Student: This site on a DUF1874 domain-containing protein mixes leucines with polar side chains, charges and exposed backbone. How can a nanobody cover the greasy parts while replacing the hydrogen bonds that the polar groups make with water?

The target is: MSTLYLLNSPVLSDYGQWRFEGPLSTEQARELASQGFVSAIGHDAAAAFMSELLDQAVPVNRTRIQMQAGDSALVLRLNARLPEGRVLDASEMREFPFELGLLTRTA

The starting nanobody is: EVQLVESGGGLVQTGDSLRLSCAASGSDLKNYSAAWFRQAPGKQRELVARVWPKGITVYADFAKVRFTISRDTAKQTVYLQMSSLRPEDTAVYYCAVFRNQEEYWGQGTQVTVSS

Tutor: The structures and outcomes here are a model's predictions, plausible but untested. Numbering is sequential along each chain, and residues are the nanobody's unless I say target. Initially, W52, I56 and V58 in CDR2 cover target L32 and L102, while framework D61 and K64 form salt bridges with target R19 and E21. CDR1 and CDR3 meet at target Q35, on a helix. We compare each mutant with the incumbent, the best design so far.

Student: What does S33->N do in CDR1?

Tutor: It is expected to give a stronger binder and becomes the incumbent. Serine only grazes target Q35, whereas asparagine hydrogen-bonds to it through backbone and side chain. The longer amide probably reaches this partner better.

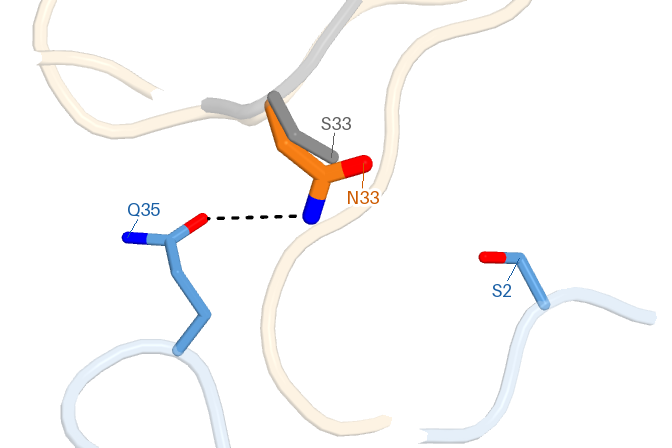
S33->N beside target S2 and Q35, with the old side chain gray, the new one orange and target residues blue. Here and below, any dashes link polar atoms that lie close in one sampled model; the text counts only contacts that most of the models share.

Student: And Y59->R/R99->G, in CDR2 and CDR3?

Tutor: A weaker binder is expected. Position 59 keeps its backbone hydrogen bond to target R19, but 99 stops brushing target Q35, and N100 loses its bond to the backbone of target G36. Glycine may loosen the loop, or the new arginine may repel target R19.

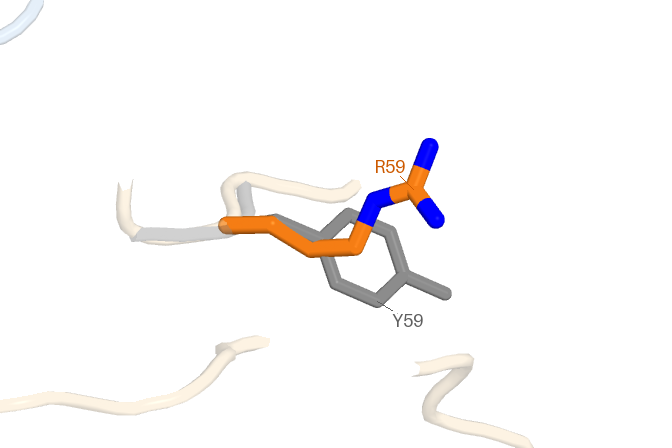
Y59->R, with no target residue near enough to draw.

Student: What about N33->S/I56->L?

Tutor: This should be a far weaker binder, and it has no reliable placement. It removes the amide facing target Q35 and reshapes the side chain against target Q28 and L32; either could matter.

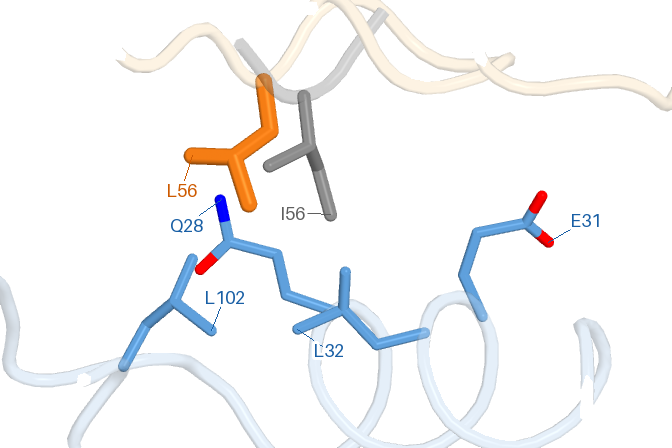
I56->L with target Q28, E31, L32 and L102.

Student: How do the tyrosines of N33->Y/G55->Y fare?

Tutor: The prediction is a much weaker binder, with no trustworthy pose. A ring may not fit where N33 meets target Q35. G55 has no stable contact, but its turn may need glycine's flexibility.

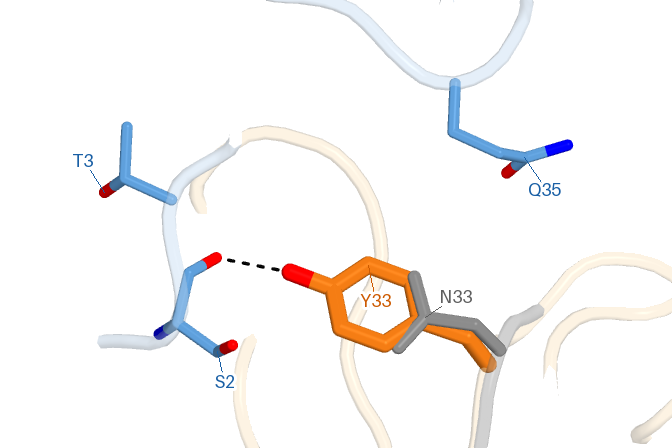
N33->Y with target S2, T3 and Q35.

Student: In CDR3, what comes of F98->D/R99->H?

Tutor: Expect a far weaker binder, whose position is uncertain. In the incumbent, F98 rests against target S2 and R99 skims target Q35. Burying a carboxylate in place of the ring could be costly.

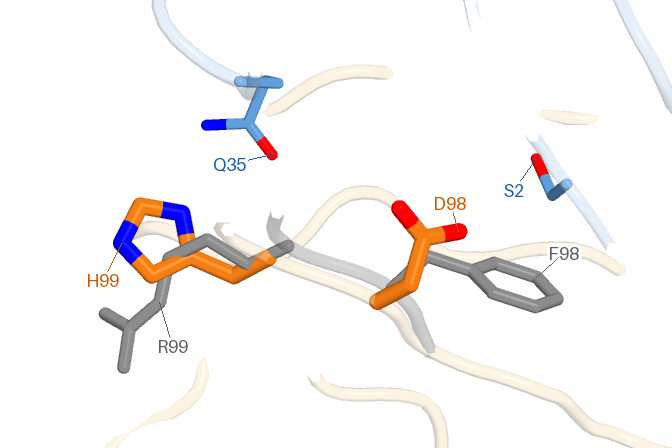
F98->D/R99->H overlaid on the incumbent's pose, with target S2 and Q35.

Student: And W52->D/F98->I?

Tutor: It too is expected to be a much weaker binder, without a dependable pose. Aspartate seems a poor replacement for tryptophan over hydrophobic target L32, although the ring against target S2 also goes.

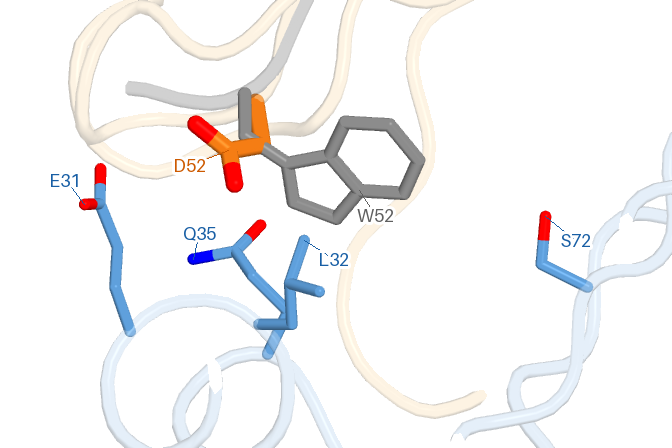
W52->D overlaid on the incumbent's pose, with target E31, L32, Q35 and S72.

Student: What does F98->W do alone?

Tutor: It makes a far weaker predicted binder. Tryptophan stays against target S2 and adds a hydrogen bond to its backbone, but N31 and N33 lose their bonds to target Q35. The larger ring probably shifts the nanobody.

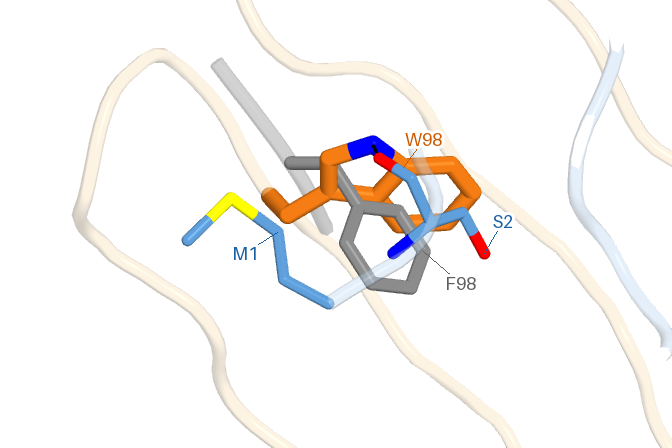
F98->W with target M1 and S2.

Student: How about W52->H/F98->T?

Tutor: That is expected to be a weaker binder. Histidine still meets target L32 and bonds to the backbone of target E31, while threonine touches target S2. However, R50 trades target S2 for S72, and N33 and N100 lose hydrogen bonding, which may outweigh the gains.

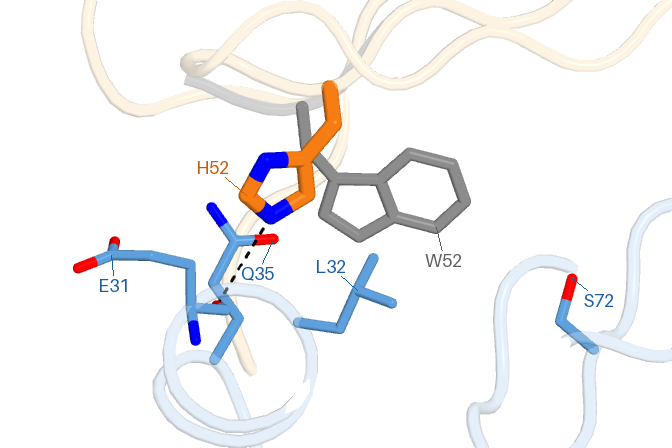
W52->H with target E31, L32, Q35 and S72.

Student: What happens with A34->P, in CDR1?

Tutor: A much weaker binder is predicted, with no clear placement. A34 has no lasting target contact, so proline presumably acts indirectly, distorting the backbone beside N33.

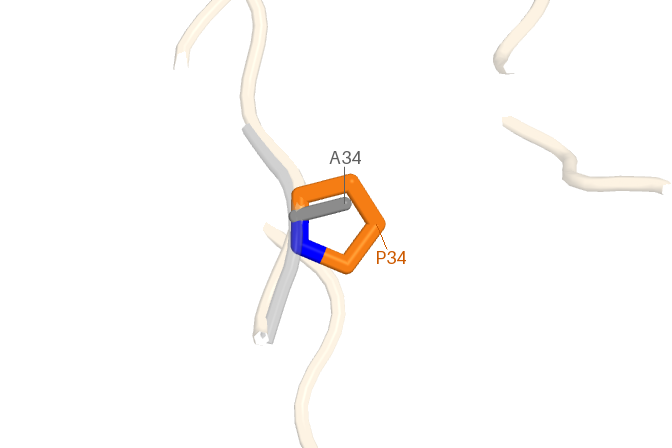
A34->P, with no target residue within drawing range.

Student: And nearby Y32->E?

Tutor: Again, expect a far weaker binder. Either residue only brushes target Q35, yet N100 loses its bonds to the backbone of target Q35 and G36. Tyrosine may help hold CDR3 in position.

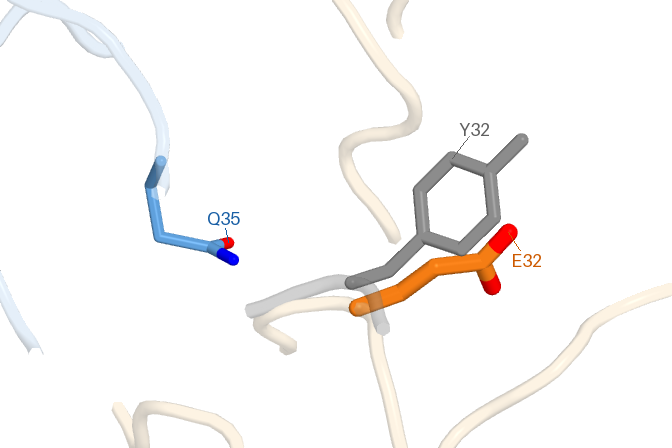
Y32->E with target Q35.

Student: What of N31->R/N33->L?

Tutor: The mutant is modelled as a much weaker binder and cannot be placed reliably. Both asparagines bond to target Q35 in the incumbent. Leucine cannot reproduce N33's side-chain bond, though arginine may contribute too.

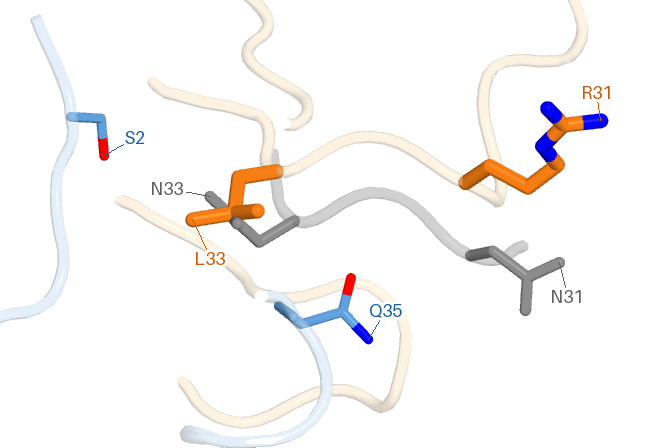
N31->R/N33->L with target S2 and Q35.

Student: And N31->L/Q101->R, in CDR1 and CDR3?

Tutor: This is expected to be a stronger binder, so both substitutions carry forward. L31 keeps the bond to target Q35, which needs only backbone, and neither residue at 101 makes a steady contact here. The contacts leave the gain unexplained.

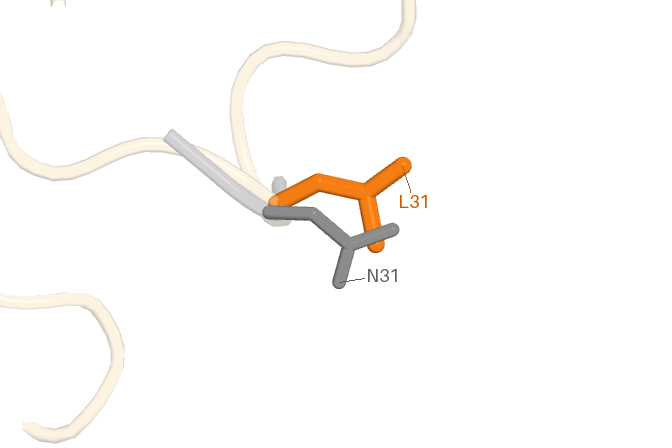
N31->L, with no target residue close enough to show.

Student: Within CDR2, what does R50->K/Y59->F do?

Tutor: It yields a stronger predicted binder and the new incumbent. Lysine keeps arginine's hydrogen bonds to target S2 and the backbone of target G70, and adds target S72. F59 retains the backbone bond to target R19. W52 now meets target S72, and F98 target M1, perhaps offsetting the loss of the L31 and N33 bonds to target Q35.

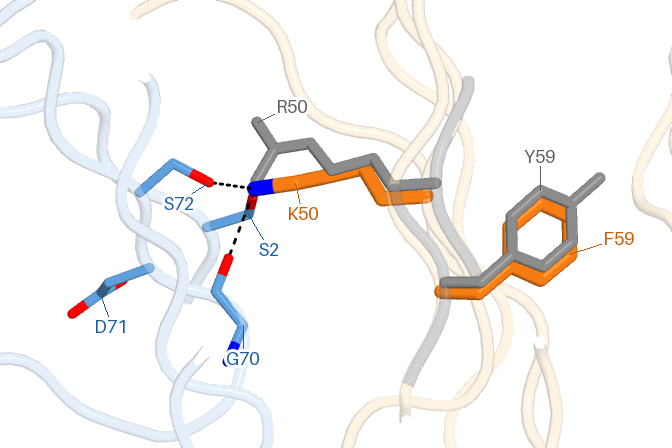
R50->K/Y59->F with target S2, G70, D71 and S72.

Student: What follows from K50->R/F98->N?

Tutor: A stronger binder is expected, and it takes over as incumbent. Position 50 gives up target S72, while 98 exchanges packing against target M1 and S2 for a bond to the latter's backbone. L31 and N33 regain target Q35. A compact amide may let both loops settle, but neither substitution is tested alone.

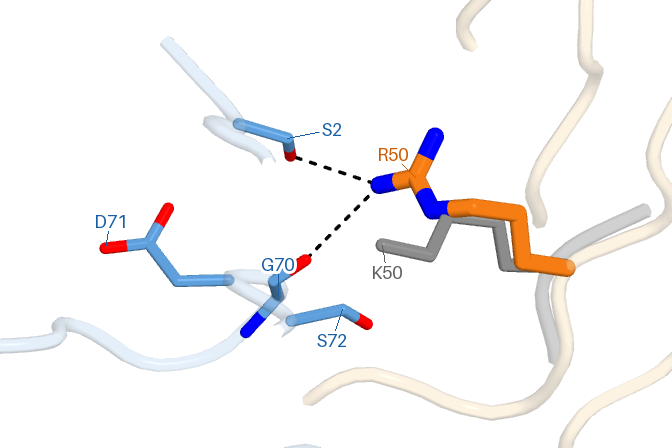
K50->R with target S2, G70, D71 and S72.

Student: And R50->Y?

Tutor: That should be a far weaker binder, with no credible pose. A rigid ring probably cannot reach target S2 and G70 as the flexible, positive donors arginine and lysine do.

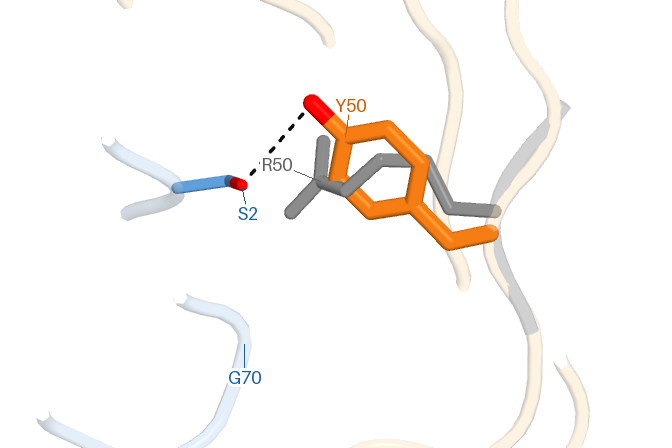
R50->Y with target S2 and G70.

Student: How does N33->D compare?

Tutor: It is expected to be a weaker binder. Hydrogen bonding to target Q35 fades to a glancing contact, and V58 leaves target L102. Aspartate has a similar shape but is charged and lacks the amide's donor, suggesting that shape is not enough.

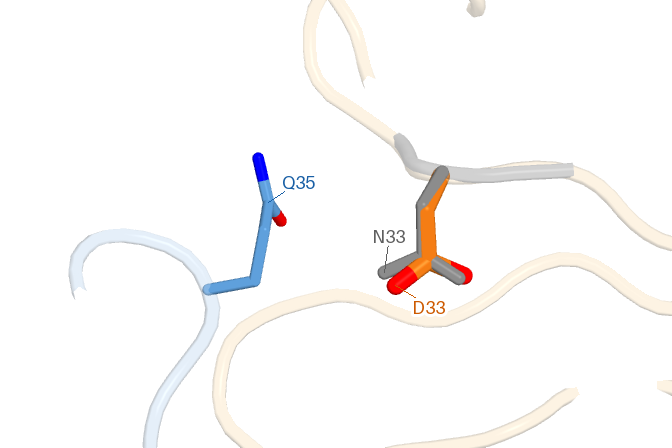
N33->D with target Q35.

Student: What about K54->S/F59->Y, in CDR2?

Tutor: Predicted binding is about unchanged, so the incumbent stays. Serine preserves lysine's contact with target E31 and adds a hydrogen bond. Either ring at 59 allows the backbone bond to target R19.

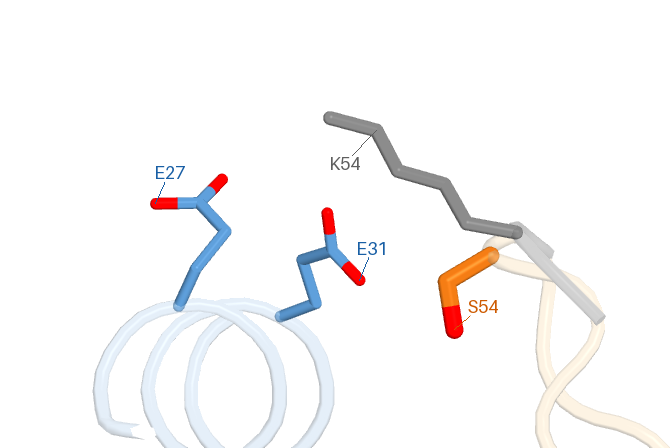
K54->S with target E27 and E31.

Student: And Y32->P/V58->A?

Tutor: A much weaker binder is expected. Alanine touches target T104 but loses target L102. Proline still grazes target Q35, but may bend CDR1, since L31 and N33 stop bonding there. A new salt bridge from K54 to target E27 apparently cannot compensate.

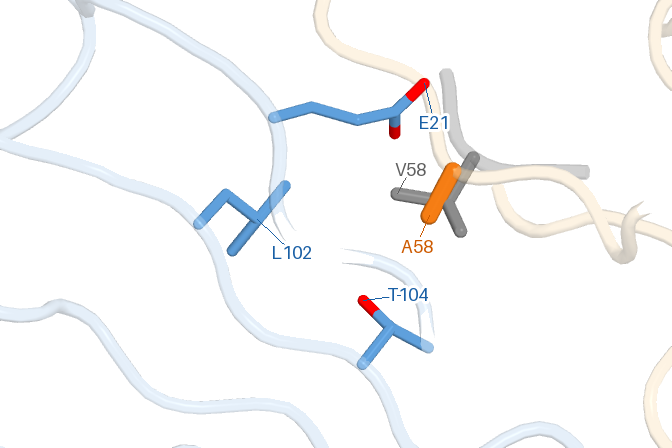
V58->A with target E21, L102 and T104.

Student: What does T57->L/R101->D do, in CDR2 and CDR3?

Tutor: It is predicted to be a far weaker binder. Position 57 hardly meets target E21 either way. R101 lies against target M1 and V38 in this incumbent, whereas aspartate only skims the methionine, and the CDR1 bonds to target Q35 vanish. Lost reach or reversed charge could be responsible, though leucine may share the blame.

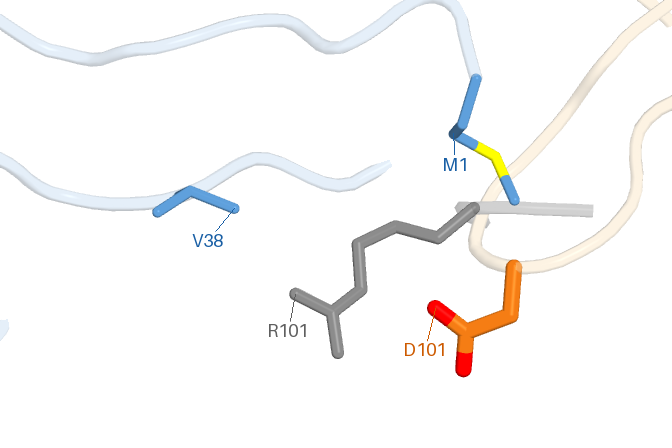
R101->D with target M1 and V38.

Student: Which design is best overall?

Tutor: The one carrying N31->L/S33->N/Y59->F/F98->N/Q101->R. It is expected to be a far stronger binder than the start, and its interface is confidently modelled.

Its sequence is: EVQLVESGGGLVQTGDSLRLSCAASGSDLKLYNAAWFRQAPGKQRELVARVWPKGITVFADFAKVRFTISRDTAKQTVYLQMSSLRPEDTAVYYCAVNRNREEYWGQGTQVTVSS

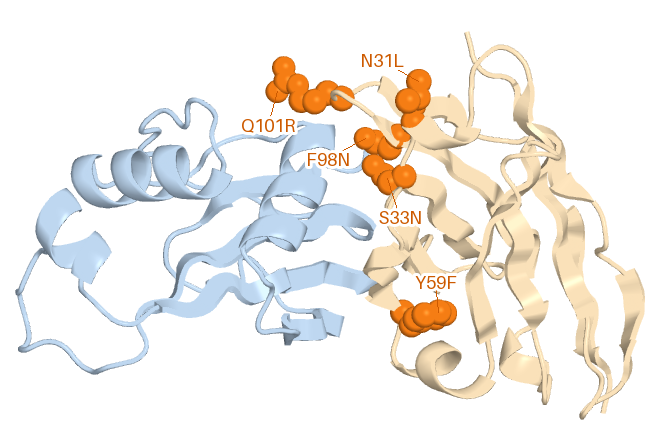
The final complex, target pale blue and nanobody pale orange, with side chains that differ from the start as orange spheres.

Student: So what does this target want from a binder?

Tutor: The predictions favor hydrophobic cover surrounded by well-placed hydrogen bonds. W52, I56 and V58 cover target L32 and L102. Framework F37 and L47 lie against target G70, and D61 and K64 supply salt bridges, though no mutant tests those positions.

The clearest polar preferences are asparagine at 33 for target Q35, and a long positive donor at 50 for target S2 and G70. Paired substitutions suggest a compact amide at 98 and arginine at 101 near the target's N-terminus. Positions 31 and 59 bond through backbone and, like 54, allow some variation.

The predictions argue against tryptophan at 98, tyrosine at 50, acids at 32 or 33, proline in CDR1 and, less certainly, smaller side chains at 52 or 58. They also favor keeping Y32 and A34, which scarcely meet the target but may position the residues that do.